Client: The target is an ArsR family DNA-binding transcriptional regulator from Mycobacteriales, and the binder is a nanobody.

Target: MGRASADPPHTPSLVHPAAPDQAHLDAATGTFRMLSDPTRLHILWLLADAEADVSALIEAVGASRTAVSQHLAKLRFTGLVETRREGRRIIYRIRDGHLARLVREGLNHADHVVTGEPPHS

Starting nanobody: QVQLVETGGGLVQPGGSLRLSCTASGFTFSNYLEYWVRQAPGKGLEWLSGIDDDGEYTSYARSVKGRFTISRDNAKNTLYLQMNSLQPDDTAVYFCVKEGFDEELEKWVYYWGQGTQVTVSS

The predicted pose of the binder on its target:
Amino acid sequence: MGRASADPPHTPSLVHPAAPDQAHLDAATGTFRMLSDPTRLHILWLLADAEADVSALIEAVGASRTAVSQHLAKLRFTGLVETRREGRRIIYRIRDGHLARLVREGLNHADHVVTGEPPHS
Amino acid sequence: QVQLVETGGGLVQPGGSLRLSCTASGFTFSNYLEYWVRQAPGKGLEWLSGIDDDGEYTSYARSVKGRFTISRDNAKNTLYLQMNSLQPDDTAVYFCVKEGFDEELEKWVYYWGQGTQVTVSS
């Protein structure tokens, strides 16, 4: 449980966190570039809800098997999704809950843009 | 038929450089991830480097990071490995590897070239 400060603003000397270094900026922008493809974003949105195999993702996204397989390979290569073998199937899942949250928030924001609704508090 | 043919191996002195090439045929090269893998005498396989389909993302094993550079030319269906600062421990057969997806088995499969020998010796 945090403690709220009651100090007046006339002592404004707050120490800011250090700015992100280049390595963090590169990693973050790399992640955003992976999210910027509509098919990959759709795949990640589905995986944010539940893990899935390739066939389920193809059916849900409606893209060709080759396209979905290539996007999944790229997502696995860059570390954004993980795989495990389950019998003869490969099951994909988002590795990092922060990524799942980022994907959901991006589409929540997009919903506000598309529908014109005011942002929620 | 998927074919991968490695060239550019040979004998080089320590500290020297070589550039390996892998020419691909029988598939749409620009659609797939590619890798370089090596096998030193009496040792297992070491996955050295990978590159995604358009060359935007690469990965490197710690043993070669900073010395080796993977690249691809999709117009020429060719994968490259630039190897600098070579040491005797880099002596191995180097393989070009393609990742594919087998629709019948619904799993990732790997296609290998025949390999090219690199020998680093005085």

How does it sit?

Consultant: Numbering runs sequentially along each chain, with no antibody scheme. The binder's Leu33, Tyr35 and Tyr57 gather around target Phe77, while Asp52, Asp53 and Asp54 in CDR2 form salt bridges with target Lys74. In CDR3, Glu99 pairs with target Arg76, and Phe101 and Trp108 lie against the neighbouring surface. Every structure here, and every gain, loss or tie, is a computed estimate rather than a measurement.

Client: What does Glu103→Phe do in the binder's CDR3?

Consultant: The mutant ranks higher and becomes the reference, the design that later substitutions build on. Glutamate rests against target Arg65; phenylalanine keeps that contact and also reaches Ser69, suggesting that a ring covers this helix better.

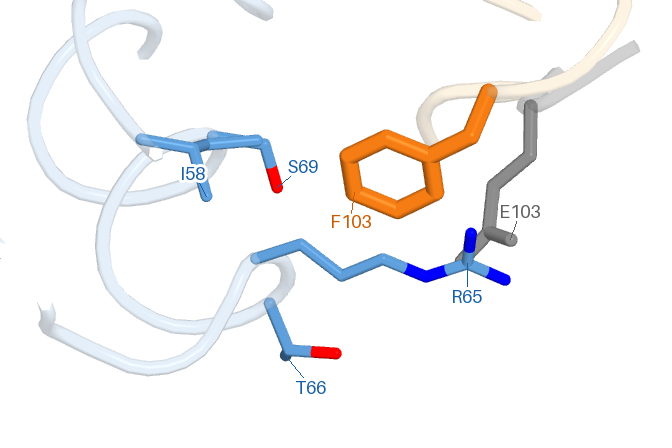
Glu103→Phe beside target Arg65 and Ser69, with the old side chain gray, the new one orange and target residues blue. Dashes in these pictures mark polar contacts in a single prediction; the text counts only contacts that most of the models share.

Client: And Tyr32→Glu, Tyr35→Trp, Asp52→Tyr and Thr58→Ile?

Consultant: They rank far lower, and the binder cannot be placed reliably. In the reference, Tyr32 touches target Gln70, Tyr35 meets target Phe77, and Asp52 pairs with target Lys74. Losing that charge pair while crowding Phe77 could explain it, but the new contacts are unknown.

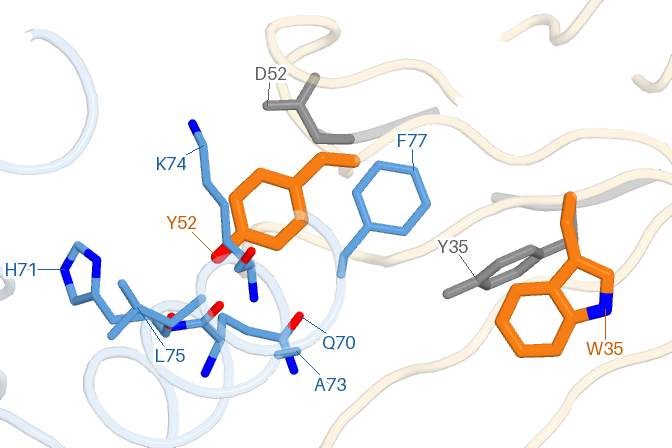
Asp52→Tyr and Tyr35→Trp, overlaid on the reference pose, near target Lys74 and Phe77.

Client: How about Tyr57→Phe with Phe103→Leu?

Consultant: The modelled interface improves, and both carry forward. Without its hydroxyl, residue 57 loses a hydrogen bond to the backbone of target Gly30 but still lies against Gly30, Met34, Lys74, Phe77 and Thr78, so the ring seems sufficient. Leu103 adds contact with target Val54. Either substitution could supply the gain.

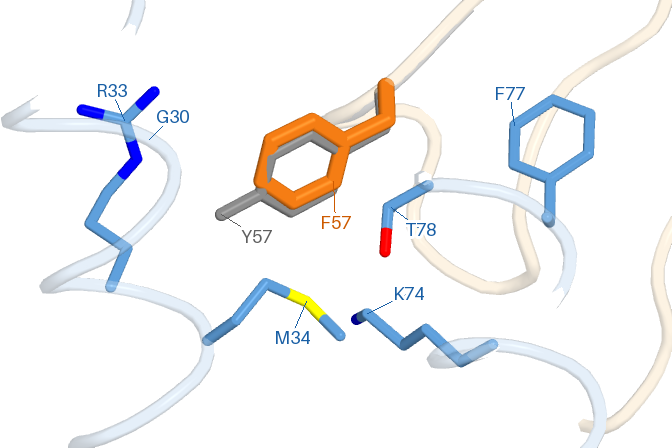
Tyr57→Phe among target Gly30, Met34, Phe77 and Thr78.

Client: What about Tyr32→Leu and Phe57→Val?

Consultant: That pair ranks far lower. Valine retains target Phe77 and Thr78 but no longer reaches Gly30, Met34 or Lys74. Residue 32 only grazes target Gln70 either way, so the shrunken side chain at 57 is the likelier cause.

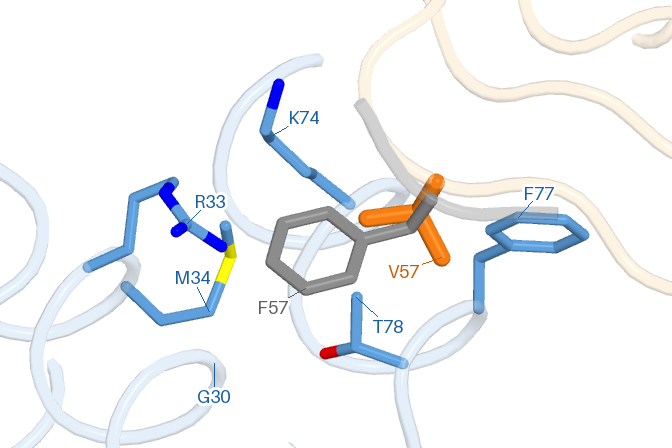
Phe57→Val near target Gly30, Met34, Lys74 and Phe77.

Client: Suppose we combine Asn31→Ser, Asp52→Pro, Ser59→Lys and Leu105→Asp?

Consultant: The ranking hardly moves, so the reference stays. Pro52 touches target Lys74 and Phe77 but gives up the salt bridge, and Ser31 largely lets go of target Gln70. Lys59 adds a hydrogen bond to the backbone of target Phe77. Gains and losses may cancel, but the charge at 52 is dispensable in this combination.

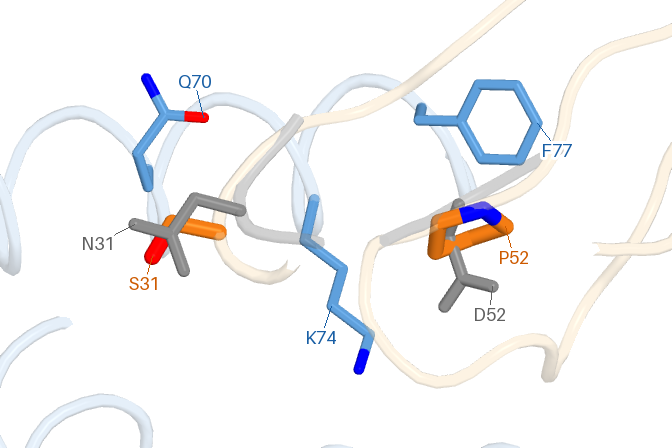
Asp52→Pro and Asn31→Ser with target Gln70, Lys74 and Phe77.

Client: And Tyr35→Phe with Leu105→Phe?

Consultant: Essentially a tie, and neither is kept. Either ring at 35 meets target Phe77, suggesting the hydroxyl adds little. Residue 105 stays at the fringe, near target Arg88.

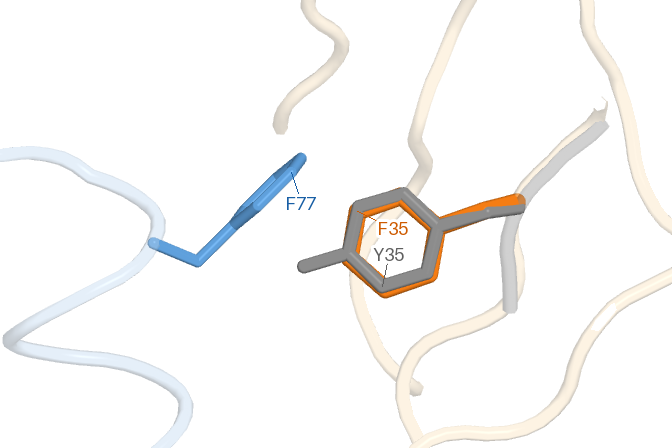
Tyr35→Phe beside target Phe77.

Client: What does Leu33→Val do alone?

Consultant: It ranks about level, leaving the reference unchanged. The shorter side chain loses target Ala73 but keeps Phe77, apparently enough nonpolar contact here.

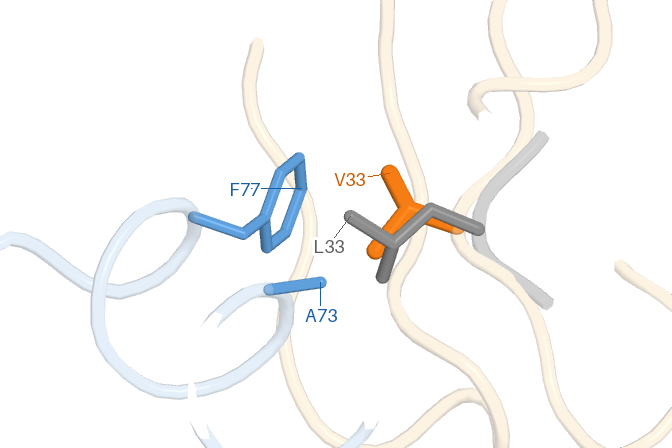
Leu33→Val beside target Ala73 and Phe77.

Client: And Leu33→Val together with Leu103→Phe, Glu106→Asp and Lys107→Glu?

Consultant: This mutant ranks higher, and all four enter the reference. Glu107 forms a salt bridge with target Arg85, where lysine offered a like charge. Asp106 keeps the hydrogen bonds to target Arg85 and Ile90 while no longer sitting close to the target's negative Asp53. Val33 touches target Ala73 and Phe77, and Phe103 gives up target Val54, which binder Phe101 picks up. Better charge matching is plausible, though neither charged substitution is tested alone.

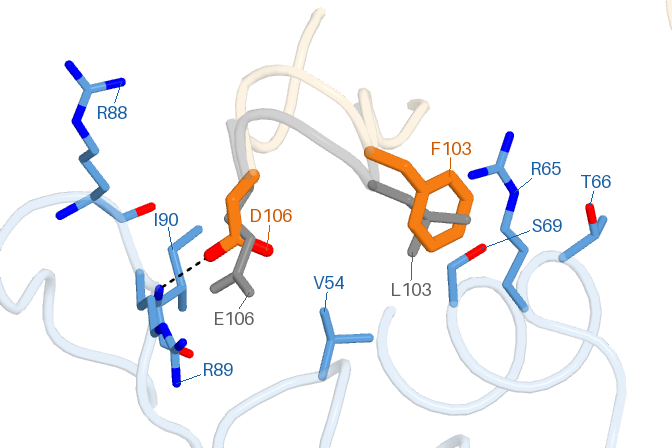
Glu106→Asp and Leu103→Phe with target Arg65, Ser69, Arg89 and Ile90.

Client: How do Asn31→Asp and Tyr32→Ala fare?

Consultant: The modelled interface holds steady, and they are not retained. Asp31 only brushes target Gln70, which asparagine rested against, and Ala32 makes no lasting contact. This edge of CDR1 seems to contribute little.

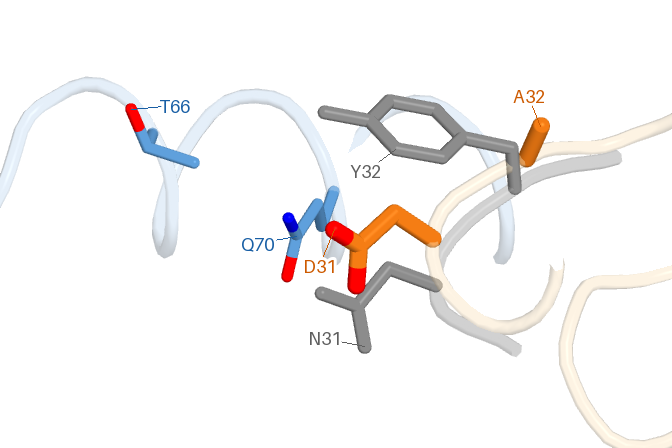
Asn31→Asp and Tyr32→Ala near target Thr66 and Gln70.

Client: Ser59→Val?

Consultant: There is no appreciable change, so serine stays. Valine makes fuller contact with target Phe77, but that ring already has several binder neighbours and may gain little from another.

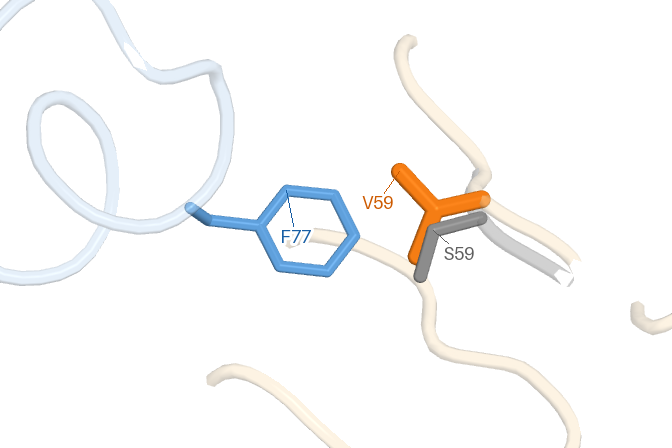
Ser59→Val beside target Phe77.

Client: What happens with Asp52→Phe and Phe103→Tyr?

Consultant: The modelled interface deteriorates sharply. Phe52 reaches target Met34 and Thr78, but target Lys74 loses its salt bridges to both binder positions 52 and 54. Tyr103 also loses target Ser69. Since proline is tolerated at 52, bulk disturbing the acidic cluster is a better guess than charge loss alone, although Tyr103 may share the blame.

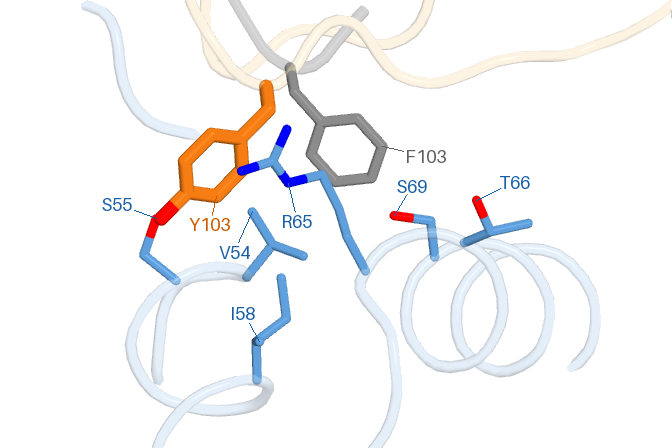
Phe103→Tyr near target Arg65 and Ser69.

Client: And Phe101→Leu with Leu105→Gln?

Consultant: They rank far lower. Leu101 keeps target Ser69 but loses Val54, and binder Asp106 and Trp108 shed contacts too. Residue 105 remains peripheral, so I suspect the ring at 101 helps seat CDR3.

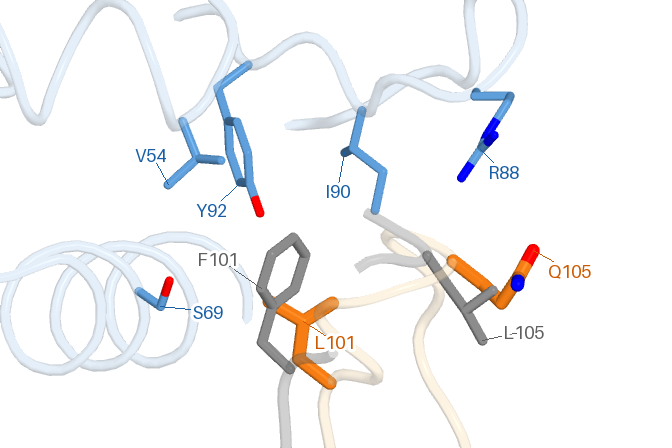
Phe101→Leu and Leu105→Gln with target Val54, Ser69 and Arg88.

Client: What about Phe103→Gln and Trp108→Ser?

Consultant: This also ranks far below the reference. Tryptophan spans target Leu72, Ala73, Arg76 and Tyr92, and hydrogen-bonds to that tyrosine; serine holds none of them. Gln103 gains a hydrogen bond to target Thr66, which seems poor compensation for so much lost aromatic surface.

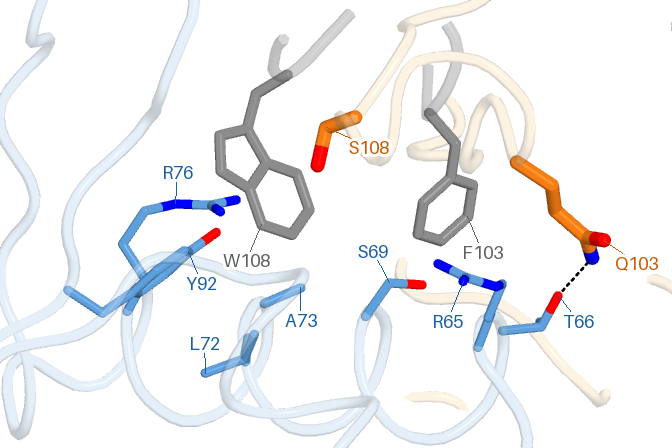
Trp108→Ser and Phe103→Gln with target Thr66, Leu72, Arg76 and Tyr92.

Client: Tyr110→Val?

Consultant: The modelled interface deteriorates greatly. Tyrosine merely skims target Arg76 and valine has no stable contact, so direct contacts don't explain the size of the drop. The ring may support CDR3's shape.

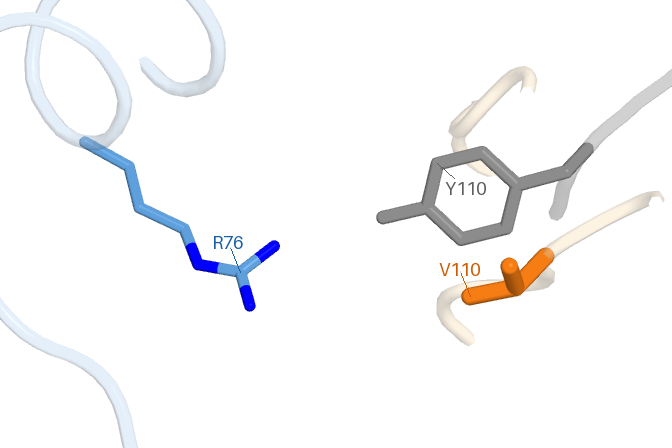
Tyr110→Val near target Arg76.

Client: How about Asn31→Ser, Asp53→Met, Asp106→Ile and Trp108→Asp?

Consultant: The combination ranks far lower. Met53 cannot form the salt bridge to target Lys74, and Ile106 loses the hydrogen bond to the backbone of target Ile90. Asp108 pairs with target Arg76 but surrenders tryptophan's broad packing. Any of these losses could matter.

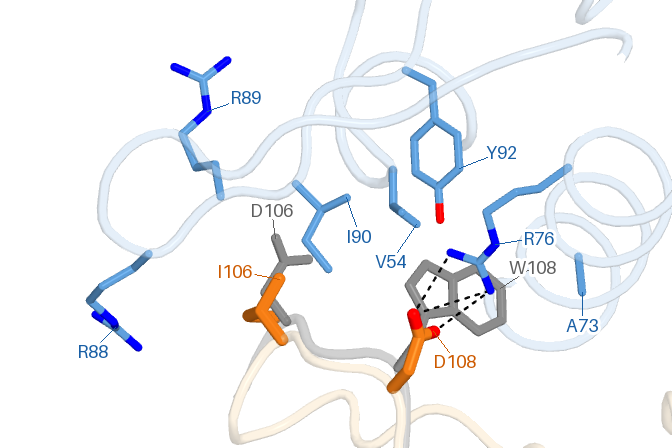
Asp106→Ile and Trp108→Asp with target Arg76, Arg89, Ile90 and Tyr92.

Client: What does Glu99→Phe do?

Consultant: By itself, it ranks much lower. The ring touches target Arg76 but cannot replace the salt bridge, and binder Asp106 loses its hold on the target's strands. This position appears to need charge pairing.

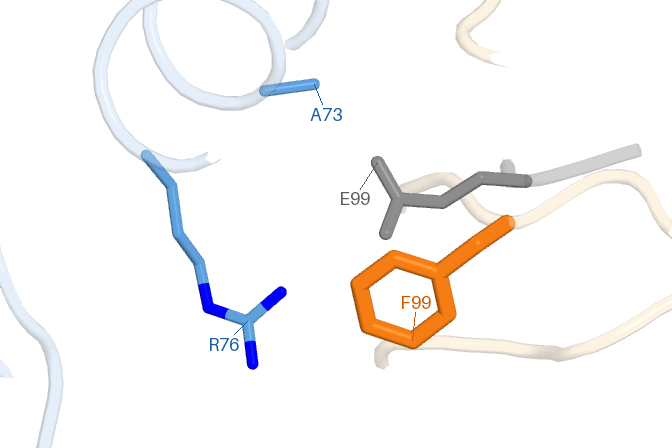
Glu99→Phe beside target Ala73 and Arg76.

Client: And Gly50→Ile with Phe103→Gln?

Consultant: The modelled interface deteriorates severely, and the pose shifts. Where glycine scarcely meets target Phe77, isoleucine presses against Ala73, Lys74 and Phe77, while Gln103 leaves target Arg65 and Ser69. Added bulk at 50 may push the binder out of position.

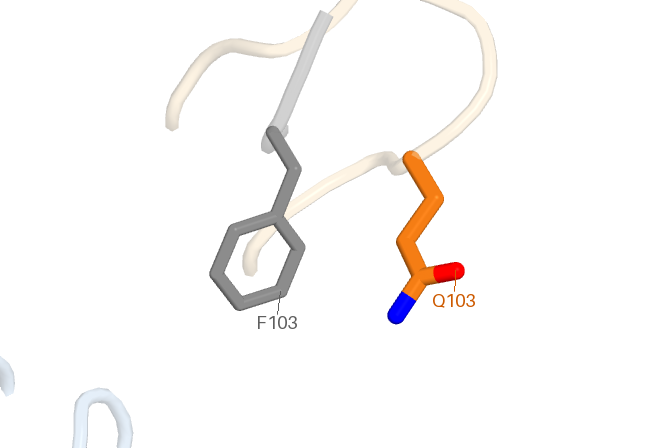
Phe103→Gln, with the old binder overlaid on the new pose and no target residue near enough to draw.

Client: What about Ile51→Met, Asp54→Trp, Thr58→Lys and Tyr110→Trp?

Consultant: That mutant ranks lower. Trp54 gives up the salt bridge to target Lys74, and binder Asp52 loses its own. Residues 51 and 58 remain marginal, and Trp110 makes no persistent contact. A weakened acidic cluster is a reasonable explanation, though not an isolated one.

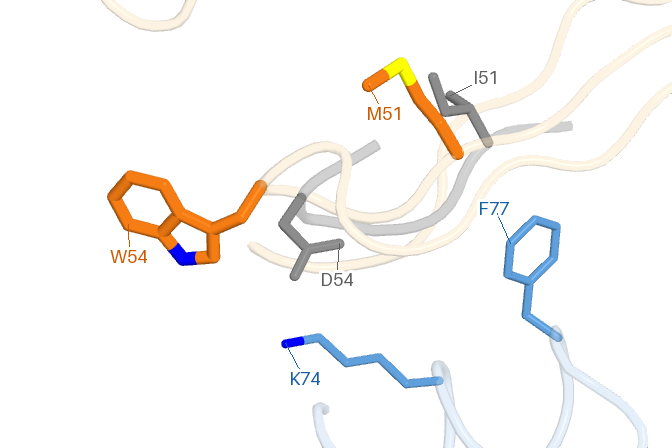
Asp54→Trp and Ile51→Met near target Lys74 and Phe77.

Client: Which design comes out best overall?

Consultant: The reference carrying Leu33→Val, Tyr57→Phe, Glu103→Phe, Glu106→Asp and Lys107→Glu. It ranks far above the start, with a confidently predicted interface.

Its sequence: QVQLVETGGGLVQPGGSLRLSCTASGFTFSNYVEYWVRQAPGKGLEWLSGIDDDGEFTSYARSVKGRFTISRDNAKNTLYLQMNSLQPDDTAVYFCVKEGFDFELDEWVYYWGQGTQVTVSS

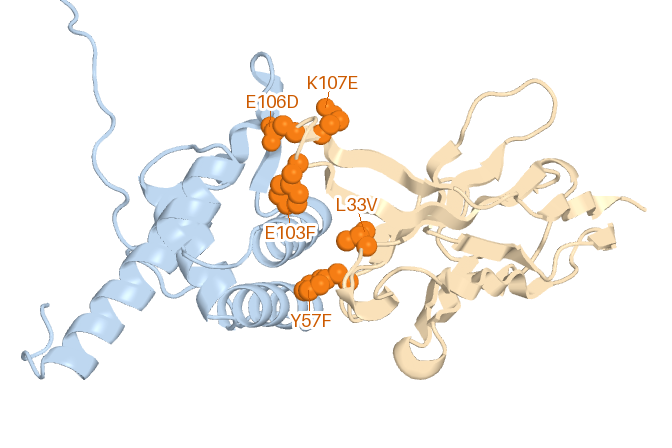
The whole complex, with the target pale blue, the binder pale orange and side chains that differ from the start as orange spheres.

Client: So what does this target want from a binder?

Consultant: The predictions favor nonpolar packing along the target's helices, with acids facing its basic residues. Around target Phe77, that means valine or leucine at binder position 33 and rings at 35 and 57. In CDR3, they favor Phe101, Trp108 and phenylalanine or leucine at 103, with Tyr110 retained despite its slight contact. The preferred charge pairs are binder aspartates 52 to 54 with target Lys74, Glu99 with target Arg76, and Glu107 with target Arg85, while binder Asp106 hydrogen-bonds to the target's strands.

They disfavor bulk at binder positions 50 and 52, smaller side chains at 57, 101, 108 or 110, and swapping the acid at 99 for a ring. The warnings at 99 and 110 rest on single substitutions; the others are inferred from combinations.